The target is an archaeal type II toxin-antitoxin system toxin of the RelE/ParE family.

Target sequence: MIYTLIFRENWDRYFSKMDRMTQERIWKKIMQLKNEGSYRGLRYGVNLCVVEVGQHRICFSVDEKQKTKKIYFIGDHKEYEKWYMSF

Starting nanobody, numbered sequentially along the chain: QVQLVESGGGLVQAGDSLRLSCAASGRTSNLPLMAWFRQAPGKEREFVAAINWYVPDTYYADSVRGRFTISKDNAKNTVNLRMNSLKSEDTAIYYCAASNRFNDDLIYDEDFYKYWGQGTQVTVSS

All structures and binding changes here come from computer prediction, with nothing measured in the lab.

The first variant combines R27D, N30F and V55E, and ranks far lower than the starting design. The model cannot place it reliably on the target. Binder R27 originally forms a salt bridge with target E9, so aspartate probably turns attraction into repulsion. V55E likewise puts an acid where valine rests against target E24 and W27, and N30F adds bulk near target F7 and W11. Any of these could be responsible.

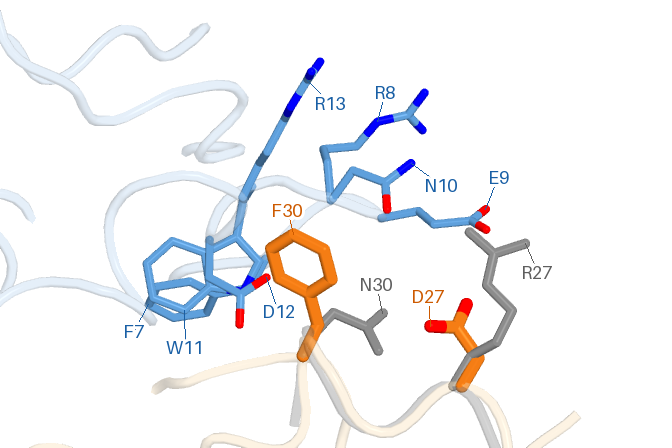
N30F and R27D laid onto the earlier pose near target F7, E9 and W11, with old side chains gray, new ones orange and target residues blue. In every panel, a dashed line is a polar contact in that particular model; some don't hold up in repeat predictions, and the text doesn't count them.

With S29K and P32W, the design is a far poorer predicted binder, and its position on the target is uncertain. In the starting design, binder S29 makes a backbone hydrogen bond to target W11, and binder P32 sits against target F7 and W27. Two much larger side chains may crowd this aromatic patch.

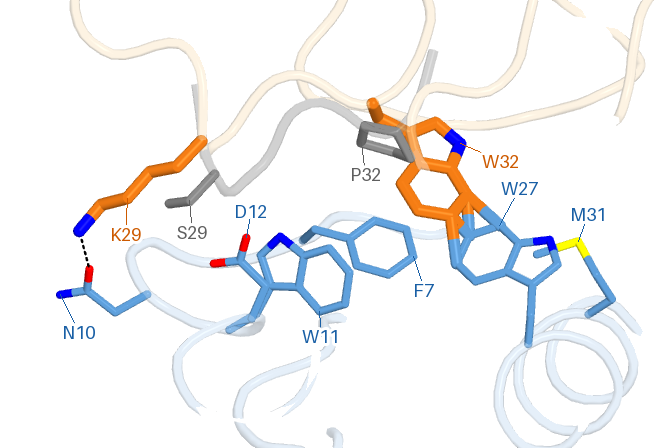
P32W and S29K with target F7, W11, D12 and W27.

N52R alone leaves the ranking about level. Arginine lies against target W27 as asparagine does, and binder Y54 picks up a contact with target S16. Position 52 seems to have room for a long side chain.

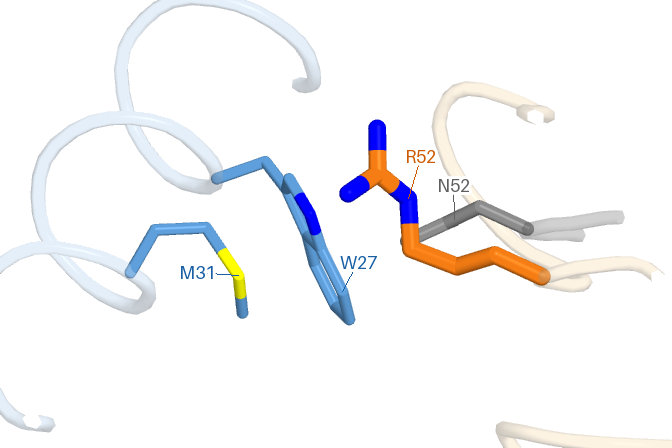
N52R beside target W27 and M31.

Swapping in Y54R, P56H and N100F gives a variant that ranks far worse. No dependable binding arrangement emerges. Binder Y54 normally nestles among target W11, F15 and W27 and hydrogen bonds to D12, a setting that arginine may fill poorly. Binder N100 pairs its backbone with target F7, so a disturbance there is also possible, while P56 only grazes the target.

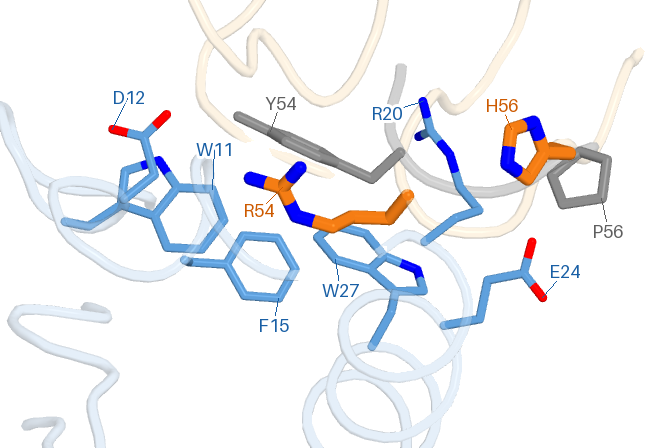
Y54R and P56H laid onto the earlier pose near target W11, F15, E24 and W27.

The single swap R101A ranks higher and becomes the running best. Arginine lies across target T4 and I6, whereas alanine keeps only the I6 contact. In CDR1, binder S29 and N30 gain hydrogen bonds to the backbone of target N10 and F7, respectively. A small side chain against this strand probably lets the neighboring loops settle more closely.

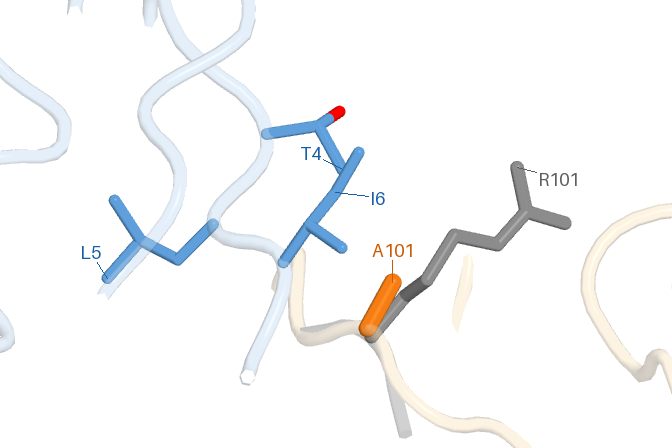
R101A against target T4, L5 and I6.

N52K, Y54N and F112L together are inferior to the running best by the score. The binder shifts on the target. Asparagine at 54 gives up the tyrosine's contacts with target W11, D12, F15 and W27 and merely brushes R20. Lysine at 52 meets target M31, near the like-charged K34, and leucine at 112 loses touch with target T4. Losing the aromatic ring at 54 is a plausible cause, though it is not isolated.

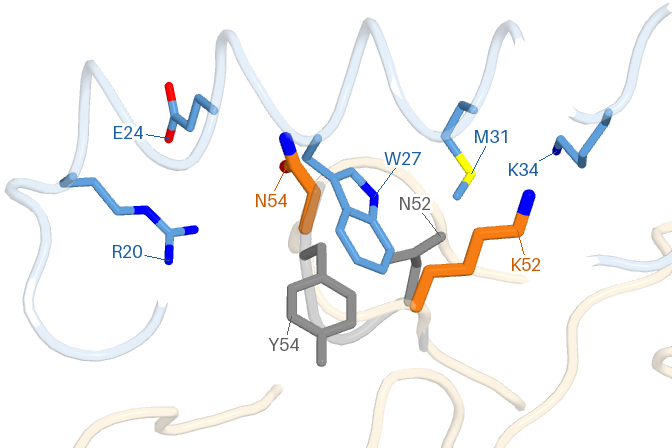
Y54N and N52K near target R20, W27, M31 and K34, with the old binder laid onto the new pose.

The variant carrying V55D and D104E is predicted to bind more tightly, and both swaps are kept. Aspartate at 55 stays against target W27 and adds a hydrogen bond, presumably accepted from the indole NH. The longer glutamate at 104 keeps the salt bridge with target K34 and also reaches M1. CDR1 adjusts, with binder S29 now bonding to target D12 and N30 letting go of F7. Either swap could account for the gain.

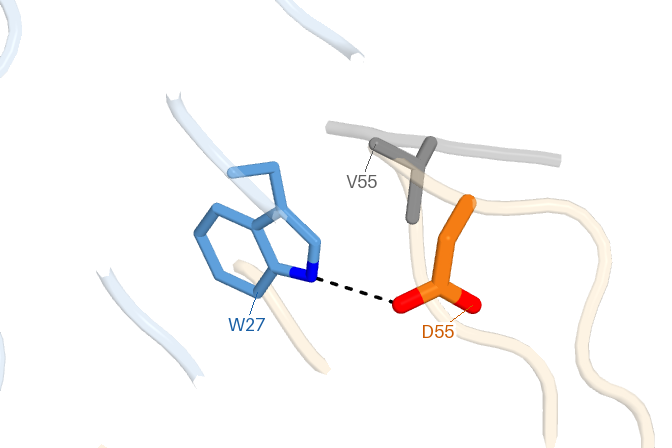
V55D beside target W27.

R27H with N100D ranks lower than the running best. Histidine loses the salt bridge to target E9 and the hydrogen bond to target N10 that binder R27 provides. Aspartate at 100 preserves the backbone pairing with target F7. The visible loss is therefore at 27, although the new charge at 100 may also cost something.

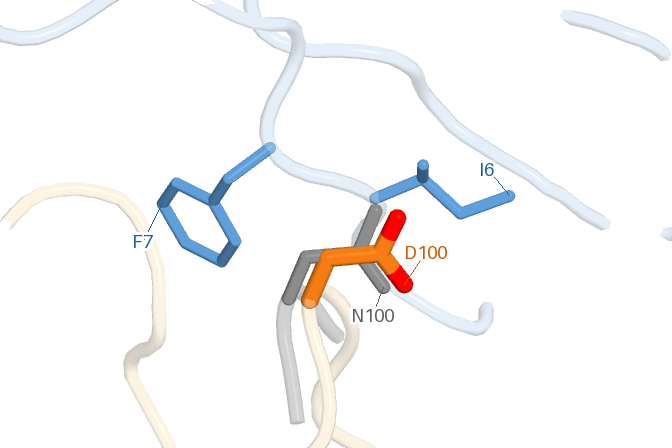
N100D beside target I6 and F7.

N30A, P32V and S99I yield a better predicted binder, which takes over as the running best. Asparagine at 30 only skims the target, while alanine makes a backbone hydrogen bond to target W11. Valine at 32 keeps proline's contacts with target F7 and W27, and neither residue at 99 engages the target consistently. Binder N100 adds a hydrogen bond to the backbone of target F7, while binder N52 and F112 lose their contacts. Better seating of CDR1 may explain the result, but the swaps share the credit.

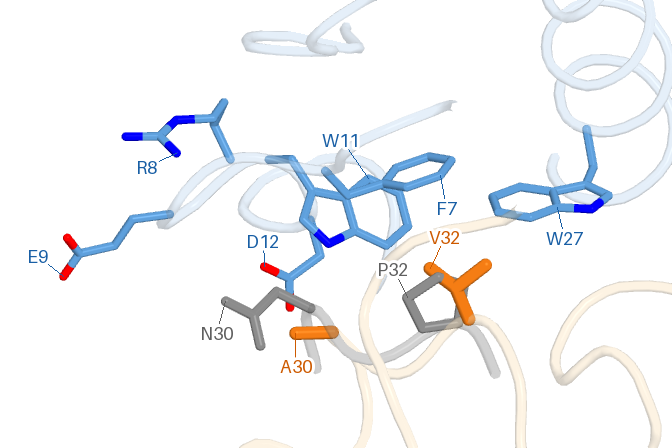
P32V and N30A with target F7, W11, D12 and W27.

Next come S29M, V32G and Y54F, which rank far worse. The prediction settles on no trustworthy complex. Methionine cannot reproduce the hydrogen bond from binder S29 to target D12, glycine removes the side chain touching target F7 and W27, and phenylalanine drops the hydroxyl at 54. With all these changes at once, the importance of the hydroxyl remains open.

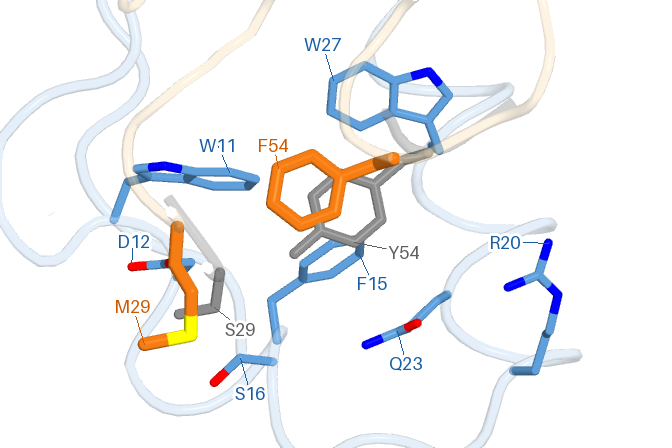
Y54F and S29M with target W11, D12, F15 and W27.

On its own, P56G is predicted to bind more weakly and is dropped. Neither proline nor glycine has a lasting contact with the target here, so the effect is presumably indirect. Binder A30 loses its backbone bond to target W11, and binder R27 moves its salt bridge from target D12 to E9.

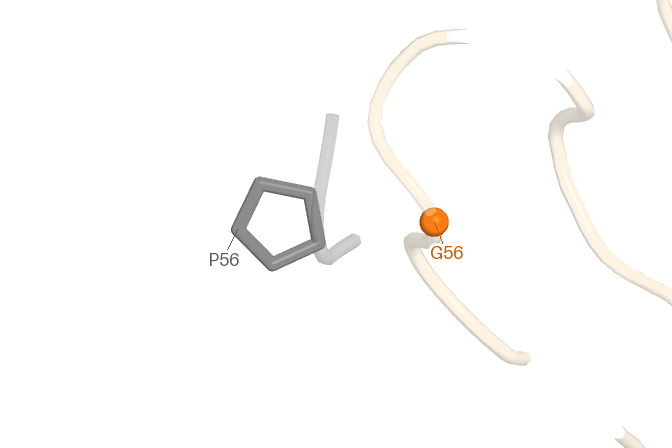
P56G, with no target residue near enough to be drawn.

A variant with D55I, F102L and F112Y is far inferior by the score. Isoleucine still touches target W27 but cannot hydrogen bond to it. Leucine at 102 retains the backbone pairing with target L5 and the contact with M31, and tyrosine at 112 stays clear of the target. Binder R27 and S29 both lose their links to target D12, and A30 its bond to W11. This loss of polar contacts may underlie the drop.

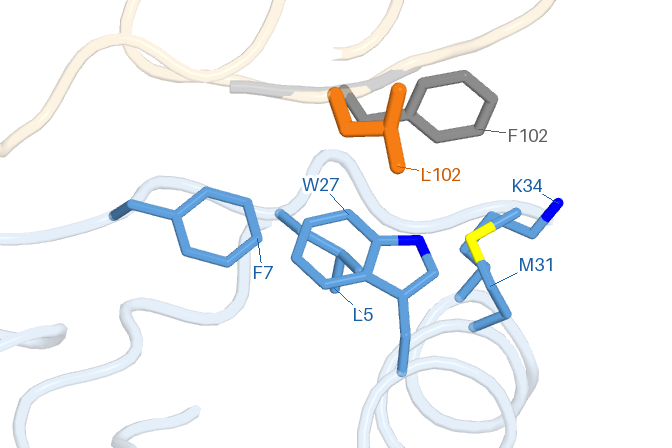
F102L among target L5, F7, W27, M31 and K34.

The CDR3 swaps N100L, A101V and E104Y rank far lower, and the model finds no convincing way to dock the binder. Leucine lacks the amide with which binder N100 can bond to the backbone of target F7, valine adds bulk beside target I6, and tyrosine cannot form the salt bridge with target K34. Each could weaken the hold of CDR3.

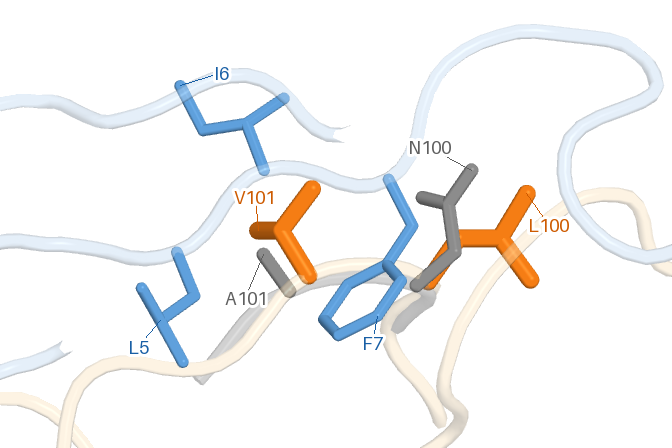
A101V and N100L laid onto the earlier pose beside target L5, I6 and F7.

A30G and D55F make a poorer predicted binder. Phenylalanine at 55 spreads over target F15, R20, Q23, E24 and W27, but the hydrogen bond to W27 goes, and binder Y54 loses contact with that residue too. Glycine at 30 gives up the backbone bond to target W11, and binder R27 and S29 leave target D12. The wider contact at 55 apparently does not make up for these losses.

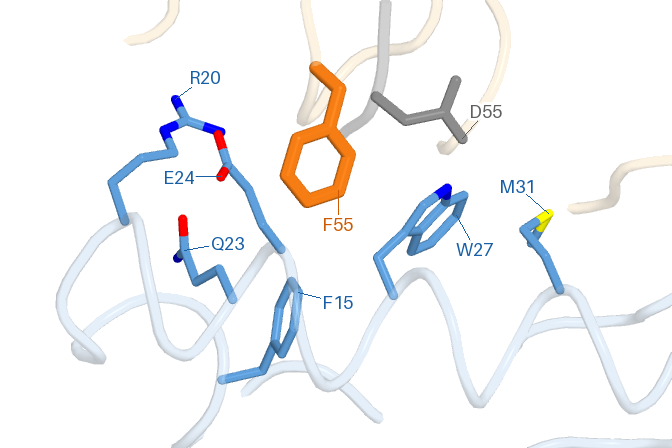
D55F among target F15, R20, Q23, E24 and W27.

W53K ranks about the same as the running best, which stays in place. Neither tryptophan nor lysine holds a contact with the target, which probably explains why so large a chemical change is tolerated.

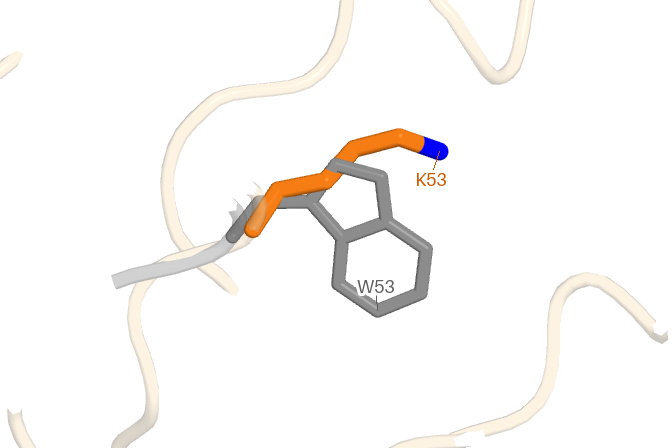
W53K, with no target residue within drawing range.

Combining N52R, W53K and P56G produces a variant that is superior by the score, and all three are carried forward. Arginine at 52 reaches target M31, despite the nearby positive charge of K34, where asparagine had no regular contact left. Binder V32 gains a contact with target W11, while 53 and 56 remain off the target. Tried singly, N52R (on the starting design) and W53K were neutral and P56G ranked lower. The benefit thus seems to depend on context, and the contacts explain it only in part.

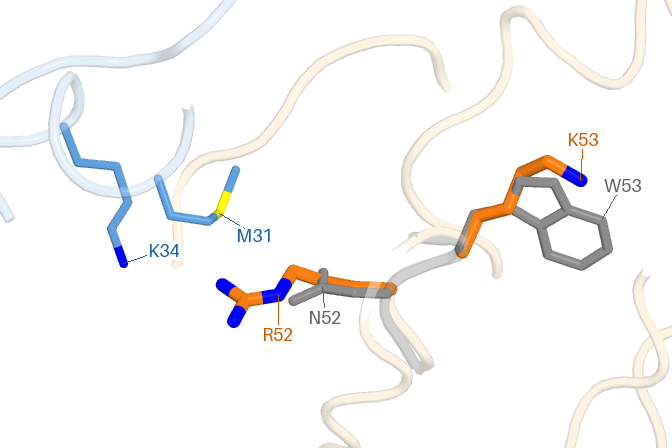
N52R and W53K with target M31 and K34.

D57T, I107V and E110P leave predicted binding essentially unchanged and are not kept. None of these binder positions engages the target consistently before or after, which fits the flat result.

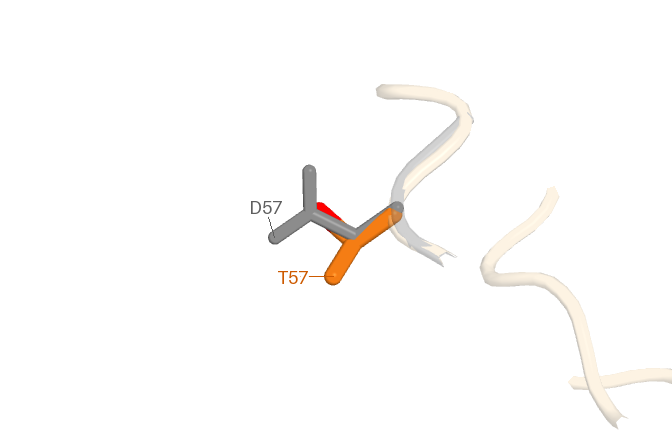
D57T, with no target residue close enough to appear.

With A30Y, R52Y and N103Y, the design ranks far worse, and its placement becomes unreliable. In the running best, the backbone of binder A30 bonds to target W11 and D12, R52 touches target M31, and N103 hydrogen bonds to target T4. Bulky rings may obstruct these close approaches, though no single swap can be blamed.

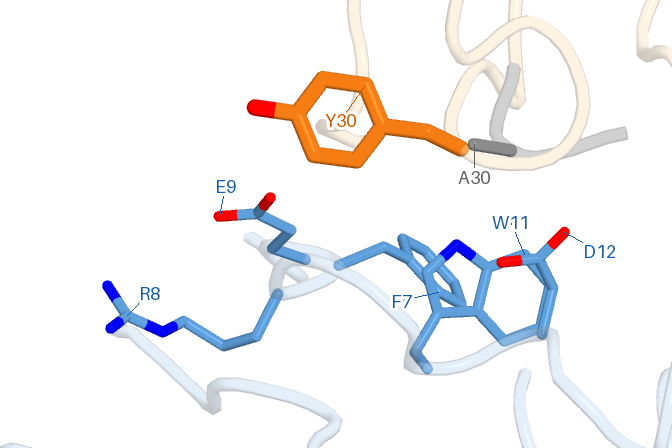
A30Y near target F7, E9, W11 and D12.

A101E is predicted to bind far more weakly than the running best. Glutamate touches target I6 just as alanine does, so the contacts alone do not explain the fall. Holding a charge against a hydrophobic side chain is probably costly, which would also fit alanine outranking arginine here.

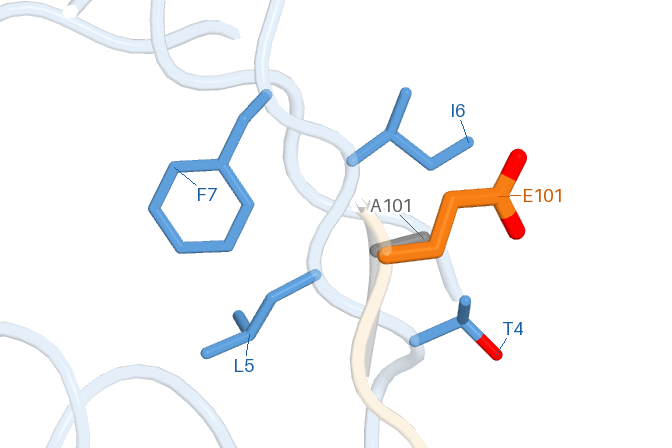
A101E against target T4, L5, I6 and F7.

The overall best carries N30A, P32V, N52R, W53K, V55D, P56G, S99I, R101A and D104E. It ranks far higher than the start, and its predicted interface is confident.

Final sequence: QVQLVESGGGLVQAGDSLRLSCAASGRTSALVLMAWFRQAPGKEREFVAAIRKYDGDTYYADSVRGRFTISKDNAKNTVNLRMNSLKSEDTAIYYCAAINAFNEDLIYDEDFYKYWGQGTQVTVSS

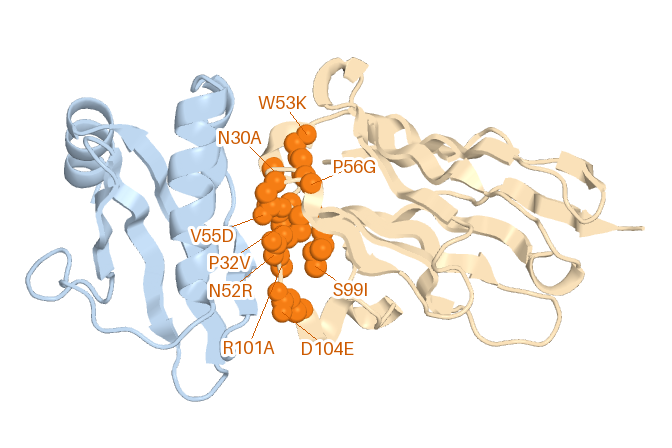
The final complex, with the target pale blue, the binder pale orange and side chains that differ from the start as orange spheres.

The predictions favor a binder that pairs with the target's first strand and covers the adjacent aromatic patch. In CDR3, binder N100 and F102 make backbone bonds with target F7 and L5, N103 bonds to T4, and an acid at 104 meets K34. Position 101, against target I6, does best small and uncharged, and this is the clearest lesson from single swaps.

The other preferences rest largely on combined swaps and are less certain. Around target W11, F15 and W27, the predictions favor tyrosine at binder 54, a compact hydrophobic residue at 32 and a hydrogen bond acceptor such as aspartate at 55. Near target E9 to D12, they favor arginine at binder 27, serine at 29 and alanine at 30. Arginine at 52 fits against target M31 in the company of K53 and G56, while 53, 57, 107 and 110 appear tolerant of change. They disfavor charge at 101, bulky side chains at 29, 30 and 32, loss of the ring at 54, and hydrophobic replacements for the polar contacts at 55, 100, 103 and 104.